Engineer: The target is an SGNH/GDSL hydrolase family protein from Bacteroidota, possibly a single domain of it, and the binder is a nanobody.

Target sequence: MRNYKRRYLGFATLLVAFTFIAASFQTPKNVLIIGDSISIGYTPFIQKALTDVNVEHNPGNGGPTTRGVQNIEKWLGDREWDVITFNFGLHDMVHRDSSNKYDVVKGKISVPLEDYRKNLQAIVDKLKETTATIIFINTTTVPENAAGRKVESPAQYNKIALEVMKKNKIEVLDLYKTSLTVHPANSKPGNVHYTEQGYELLAQPITDKIKSLLKK

Starting nanobody: QVQLVETGGGLVQPGGSLRLSCAASGFIFEYSLMGWARQVPGKGLEWVSYIRSNGATYYQDSVKGRFTISRDNAKSTVYLQMNSLKPEDTAVYYCATVRRLRGGLVRIRSWGQGTQVTVSS

This is the structural model for those sequences.
């Protein structure tokens, strides 16, 4: 009778402890990735690498900073985010003609540099209201002959973005530097996008940064 | 399409208890921060309590120890158990989804129609 009673109580105690531990492990961190087609491309690789983390991308293409200003509240939603990464640039620097087609010669810049600055500050103001850790992912390289874009534009837009982020004490991940080594072997000529392998390579420094931020 | 439906209000004597319920739909409930606010006659809207997606709870000082917020993610429902009710608790109580802001502030994103709680002799 004493041995039966002790075995029964010990078994019940172990079941309670196990259940508590299992419940604790099922409360994931939440990461929001805000961005354009480049971030759409690398997000699946981040999701695959961070299986215990809820990694979401904003719906569709984040586009230029003007779309970001209009949609940031919707993209934030009701969920509490632990980390937010965001990128804007390629859609801002693109030249569009009166028919909305990409054209460096006949087109006009979509979002001029000082409007880009103003819009980034407005987006940052909203992101800083949250409790999330916020990191900006700067704009990747533009190859020769890219439709609607100039090779020098990433340097100009990234300079403005760096000034805004420094003013607001937001860390910048230099994906532009990474893109200089990744893009040549992992893209079609004149295309700002990447092969699947190229997106996987872009994802690596972002994944590592997110891991580091979540350990804190 | 966010819908928040409060129930459980009514008339109760001082020292009594009420349990408010809020049925939620139109969003992913288990991800959201949920809370209760109240409109006290002659005063503005004030926060009462909120509960984070991880279950952490927060209360206004005037209700600590008397009110308990809870959530049931399987039923998409948030509750407010109100004990030791005082005439000062008389208000319209609203269920809400909220965003937590830096500095301990909260902002209402969506709210329901409200339910009247009256504490009177």
């Amino acid at each position: 009778m004493r041995n039966y009673k002790r075995r029964y109580l010990g078994f019940a105690t172990l079941l309670v402890a196990f259940t508590f531990i299992a419940a604790s492990f099922q409360t994931p961190k939440n990461v929001l990735i805000i961005g354009d087609s480049i971030s759409i491309g690398y997000t699946p690789f981040i999701q695959k690498a961070l299986t215990d983390v809820n990694v979401e991308h904003n719906p569709g293409n984040g586009g230029p900073t003007t779309r970001g200003v209009q949609n940031i509240e919707k993209w934030l939603g009701d969920r509490e985010w632990d980390v937010i990464t965001f990128n804007f640039g390629l859609h801002d620097m693109v030249h569009r003609d009166s028919s909305n087609k990409y054209d460096v010669v006949k087109g006009k810049i979509s979002v001029p540099l000082e409007d880009y600055r103003k819009n980034l500050q407005a987006i940052v103001d909203k992101l800083k209201e949250t409790t999330a850790t916020i990191i900006f992912i700067n704009t990747t390289t533009v190859p020769e002959n890219a439709a609607g874009r100039k090779v020098e534009s990433p340097a100009q837009y990234n300079k403005i973005a760096l000034e805004v982020m420094k003013k607001n004490k937001i860390e910048v991940l230099d994906l532009y530097k990474t893109s200089l080594t990744v893009h040549p072997a992992n893209s079609k000529p004149g295309n700002v996008h990447y092969t699947e392998q190229g997106y996987e390579l872009l994802a690596q420094p972002i994944t590592d940064k997110i891991k580091s931020l979540l350990k804190k | 399409q966010v819908q928040l439906v409060e129930t459980g209000g009514g008339l109760v004597q001082p020292g009594g208890s009420l349990r408010l319920s809020c049925a939620a739909s139109g969003f992913i409930f288990e991800y959201s921060l949920m809370g209760w606010a109240r409109q006290v006659p002659g005063k503005g809207l004030e926060w009462v309590s909120y509960i984070r997606s991880n279950g952490a709870t927060y209360y206004q000082d005037s209700v600590k120890g008397r009110f308990t917020i809870s959530r049931d993610n399987a039923k998409s429902t948030v509750y407010l158990q109100m004990n030791s009710l005082k005439p000062e608790d008389t208000a319209v109580y609203y269920c809400a989804t909220v965003r937590r802001l830096r500095g301990g502030l909260v902002r209402i994103r969506s709210w329901g129609q409200g339910t009247q709680v009256t504490v009177s002799s």

What is the site like?

Analyst: It includes the target's E73 and L76 in a helix, the loop from G77 to E80, and K126 to A132, where another helix runs into a loop. Every structure and binding outcome here is predicted, and nothing is measured. Numbering is sequential along each chain, with no antibody scheme. Each mutant is built on and compared with the reference, the best design so far.

Engineer: What does R109K in CDR3 do?

Analyst: It ranks about the same, so the start remains the reference. Arginine forms salt bridges with target E73 and D78, rests against G77 and D78, and hydrogen-bonds to the G77 backbone. In a shifted pose, lysine keeps only the D78 bridge, which may be the contact that matters most.

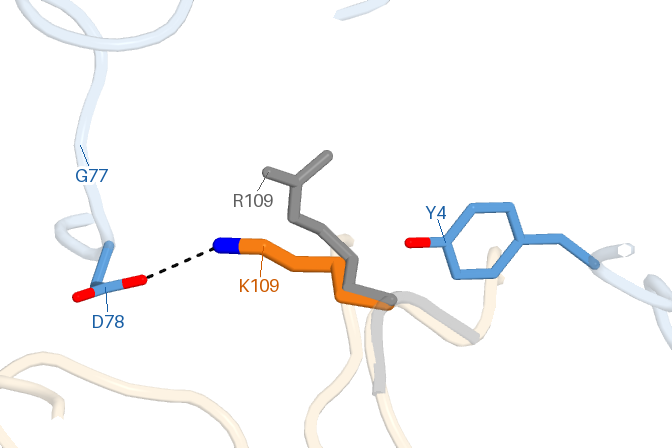
R109K near target Y4, G77 and D78, with the old binder laid onto the new pose, the old side chain gray, the new one orange and target residues blue. In every panel, a dashed line is a polar contact in that particular model; some don't hold up in repeat predictions, and the text doesn't count them.

Engineer: And R52D+N54T in CDR2?

Analyst: That mutant is predicted to bind more weakly. Binder R52 pairs with target E80, while binder N54 only grazes target T27. The mutant has no reliable pose. Aspartate plausibly repels E80, but the substitutions are not separated.

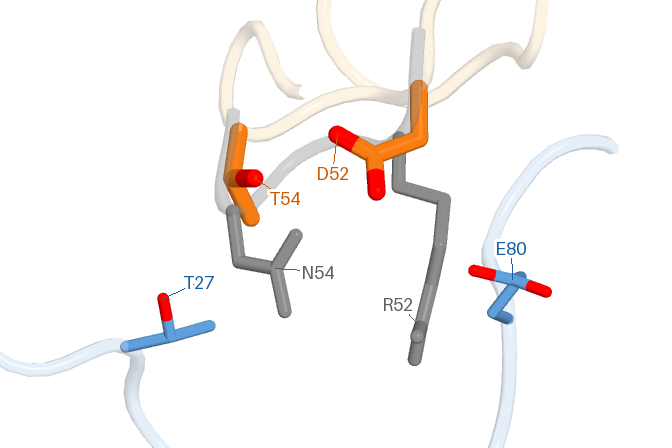
R52D+N54T with target T27 and E80.

Engineer: How about R107L in CDR3?

Analyst: It ranks far lower. R107 bridges target E73 and E129, despite lying near the positive K126. Leucine cannot pair with either acid, which may be why the binder no longer docks convincingly.

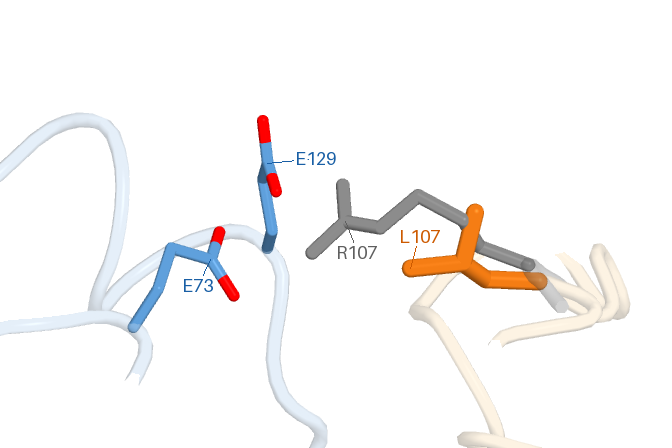
R107L with target E73 and E129.

Engineer: What happens with R109T?

Analyst: It is expected to be a much weaker binder, with no dependable pose. Since lysine is tolerated here, threonine probably lacks the charge and reach needed beside target E73 and D78.

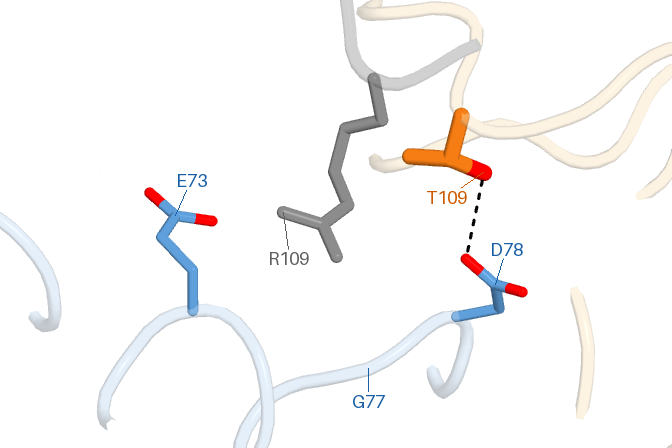
R109T with target E73, G77 and D78.

Engineer: And L33Y in CDR1?

Analyst: It is predicted to impair binding severely. Leucine sits against target E80, and with tyrosine the binder's placement becomes uncertain. The larger ring may crowd that loop.

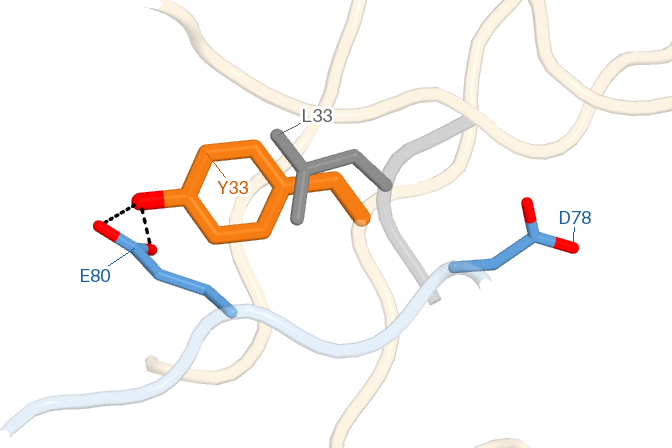
L33Y with target D78 and E80.

Engineer: What about L105G in CDR3?

Analyst: It ranks higher and becomes the reference. Neither residue touches the target consistently. The pose shifts and binder L101 loses its packing against target E129, so the contacts do not explain the gain. Glycine might let the loop bend more favorably.

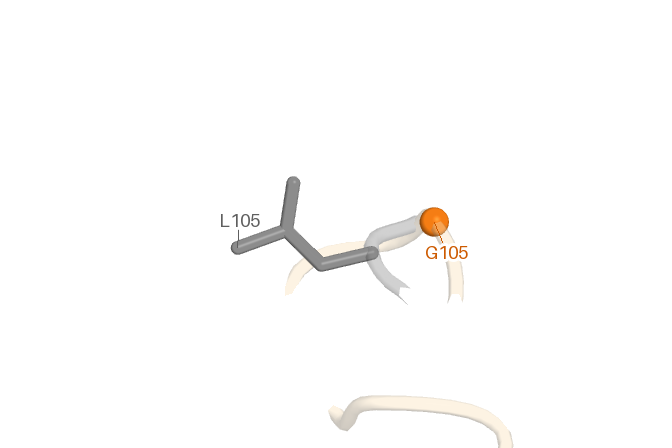
L105G, with no target residue close enough to draw.

Engineer: How does I28T+Y31E+R109K fare?

Analyst: It is predicted to bind more tightly, and all three substitutions carry forward. In CDR1, E31 keeps tyrosine's packing against target R79 and adds a salt bridge to it, while T28 gives up isoleucine's glancing contact there. As the pose shifts, K109 holds target D78 and the G77 backbone but not E73, and binder T97 comes off D78. The new charge pair is a plausible cause, though it is not isolated here.

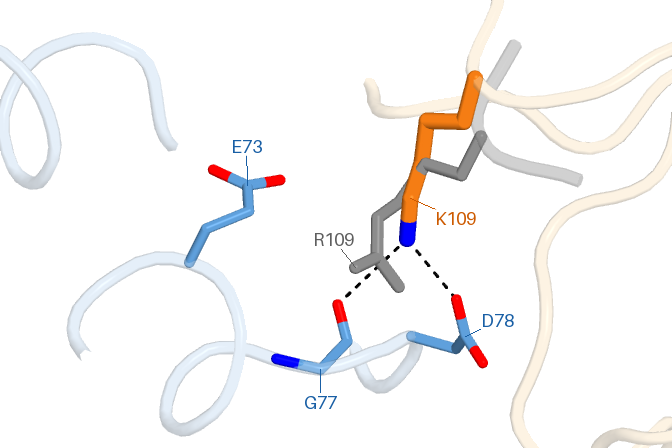
R109K with target E73, G77 and D78.

Engineer: And L33V+V98F?

Analyst: This pair ranks better, giving a new reference. Valine lies against target E80 as leucine does, and CDR3 position 98 makes no persistent target contact either way. Elsewhere, binder R99 gains a salt bridge with target E129, and binder E31 approaches the like-charged target E56. A subtle repositioning of CDR3 may help, but neither substitution can be credited alone.

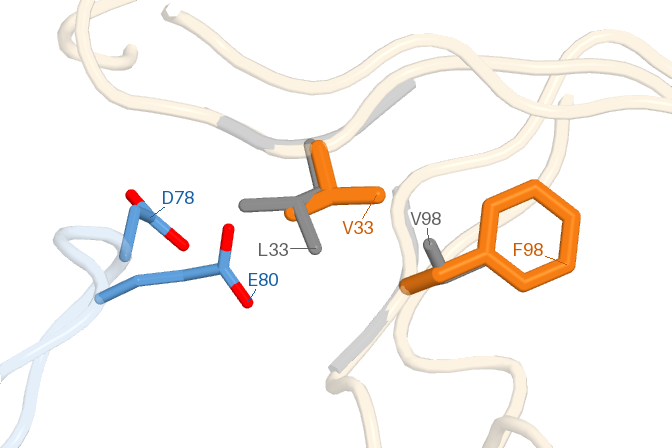
L33V+V98F with target D78 and E80.

Engineer: What does R100S in CDR3 do?

Analyst: Predicted binding is much weaker. Arginine bridges target E80 and leans on T131, whereas serine only hydrogen-bonds to E80. New hydrogen bonds from binder S53 to target E80 and binder E31 to target N30 apparently cannot replace the long, charged side chain.

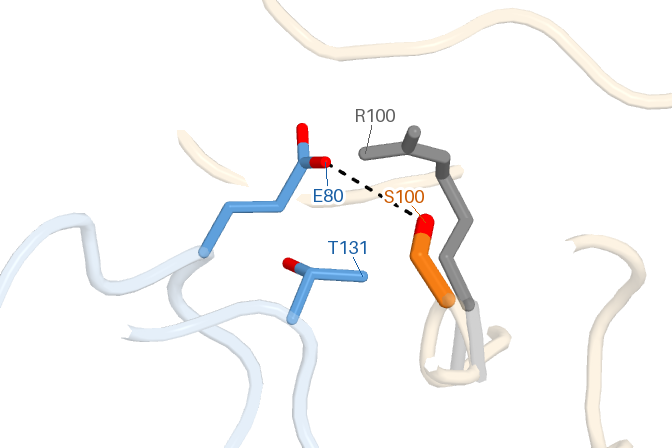
R100S with target E80 and T131.

Engineer: How about F27Y+T28A+R99F?

Analyst: It ranks far worse and cannot be placed reliably. Binder F27 and T28 merely brush target D78, but R99 bridges target E73 and E129, packs against L76 and hydrogen-bonds to the G77 backbone. Phenylalanine can make none of those polar contacts, so it is the likeliest culprit, though the CDR1 substitutions may contribute.

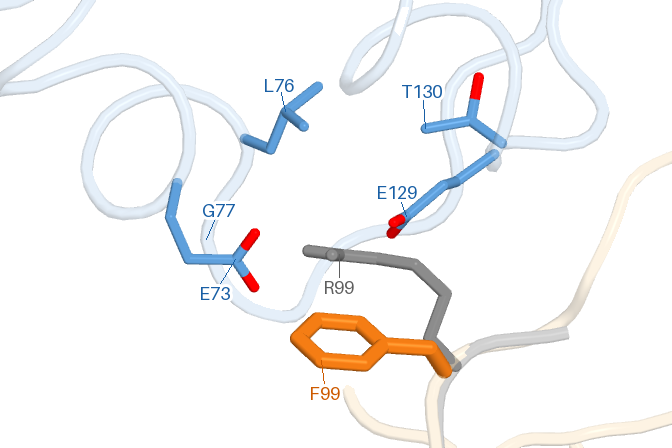
R99F laid onto the reference pose, with target E73, L76, G77, E129 and T130.

Engineer: And R52K?

Analyst: It is expected to be a weaker binder. The salt bridge with target E80 dwindles to a faint touch, and binder R99 loses its contacts with target L76 and G77. The charge is unchanged, so arginine's reach and broad guanidinium group seem to matter.

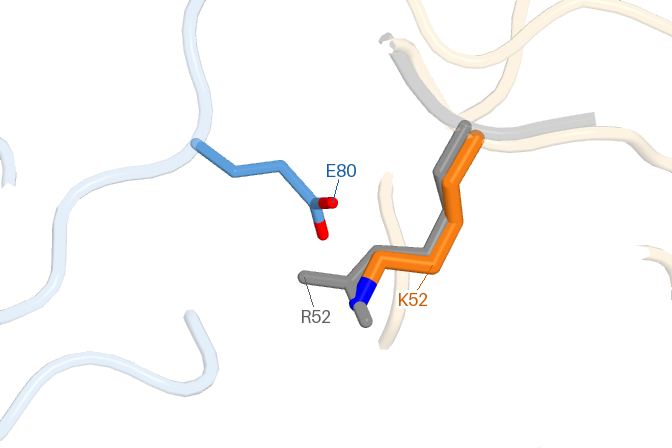
R52K with target E80.

Engineer: What comes of V33K+R52H+K109N?

Analyst: The combination ranks much lower, with no trustworthy pose. Lysine replaces a compact hydrophobic contact with target E80, while mostly neutral histidine and neutral asparagine replace the cations paired with target E80 and D78. Any of these could contribute.

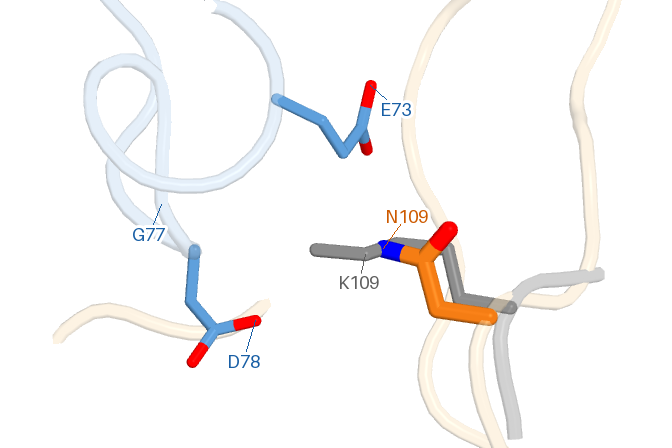
K109N laid onto the reference pose, with target E73, G77 and D78.

Engineer: And R99Y+R100E+K109T?

Analyst: It is predicted to impair binding greatly, and no convincing complex emerges. The original residues pair with target E73, E129, E80 and D78. Removing their positive charges and adding an acid where E80 lies probably spoils the match between CDR3 and this acidic surface.

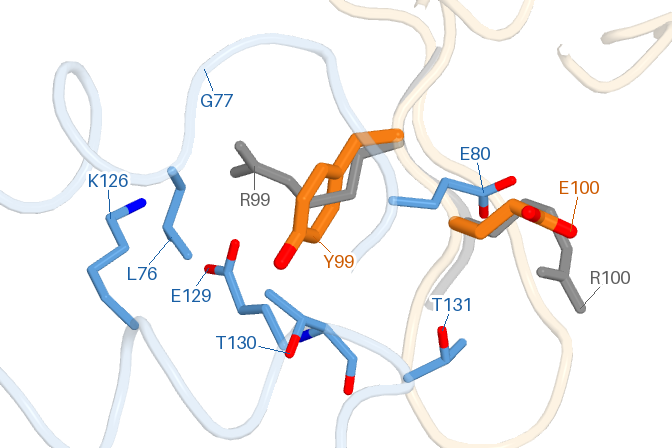
R99Y+R100E laid onto the reference pose, with target L76, G77, E80, K126, E129, T130 and T131.

Engineer: What about R102S+K109T, both in CDR3?

Analyst: This mutant ranks far lower. R102 hydrogen-bonds to the backbone of target K128, T130 and A132 and rests against K128 and T130, suiting a helix end where carbonyls are typically exposed. Serine keeps only the K128 bond and a main-chain bond to E129. T109 loses target G77 and trades the D78 salt bridge for a hydrogen bond. Threonine at 109 is already costly in the starting design, so serine's share is unclear.

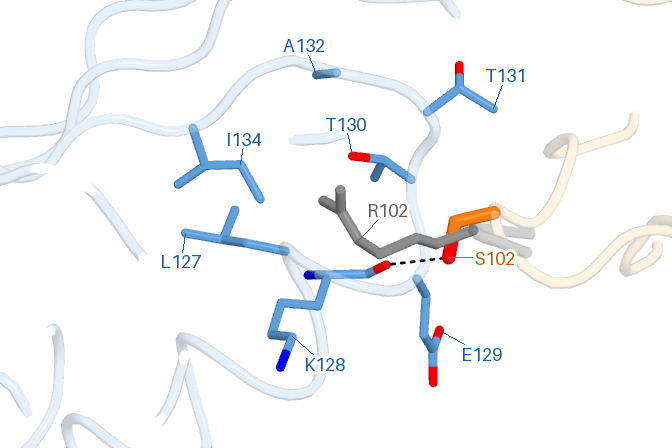
R102S with target L127 through A132 and I134.

Engineer: How does R100K fare?

Analyst: It is predicted to bind far more weakly. Lysine still lies against target T131 but misses the E80 salt bridge, and new CDR1 contacts with target N30, D78 and E80 do not compensate. Together with R100S, this suggests the position needs arginine's geometry as well as its charge.

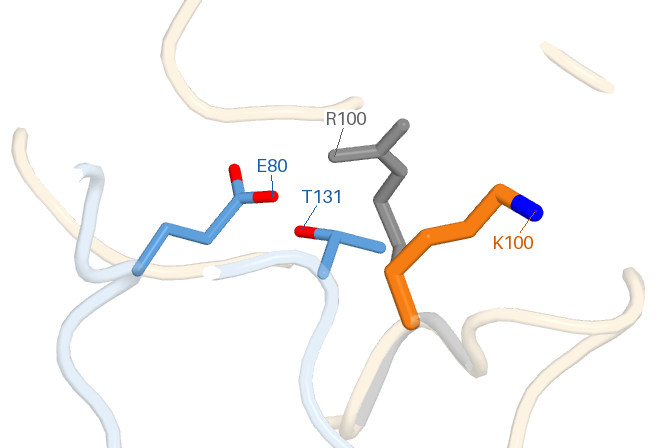
R100K with target E80 and T131.

Engineer: And E31Y+T57A?

Analyst: It ranks worse. Tyrosine spreads across target T27, P28, N30, N54 and R79 and makes a main-chain bond with E80, and binder T28 and S32 gain contacts too. However, the salt bridge to R79 is gone. Position 57 in CDR2 has no stable target contact before or after, so the charge pair seems worth more than the added packing, although T57A could play a part.

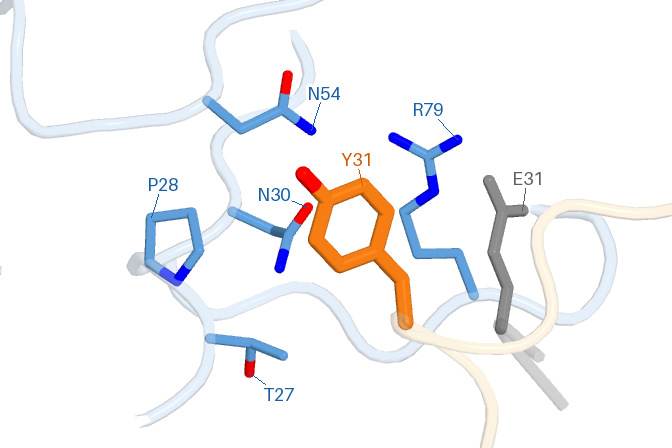
E31Y with target T27, P28, N30, N54 and R79.

Engineer: Which design is best overall?

Analyst: The one carrying I28T+Y31E+L33V+V98F+L105G+R109K. It ranks far higher than the start, and its interface is predicted with confidence.

Final sequence: QVQLVETGGGLVQPGGSLRLSCAASGFTFEESVMGWARQVPGKGLEWVSYIRSNGATYYQDSVKGRFTISRDNAKSTVYLQMNSLKPEDTAVYYCATFRRLRGGGVRIKSWGQGTQVTVSS

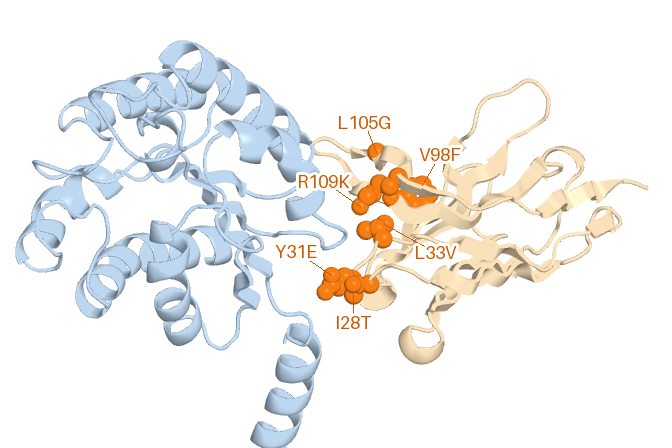
The final complex, with the target pale blue, the binder pale orange and side chains that differ from the start as orange spheres.

Engineer: So what does this target want from a binder?

Analyst: The predictions favor long, positive side chains facing its acids: binder R99 and R107 at target E73 and E129, and binder R52 and R100 at target E80, where lysine is a poor substitute. Binder position 109 accepts lysine or arginine beside target D78, while R102 engages the target backbone at K128, T130 and A132. In CDR1, they favor glutamate at 31 opposite target R79 and a modest aliphatic residue at 33. Glycine at 105 helps without a lasting contact. They disfavor a bulky ring at 33, and neutral or acidic replacements for the binder's interface cations.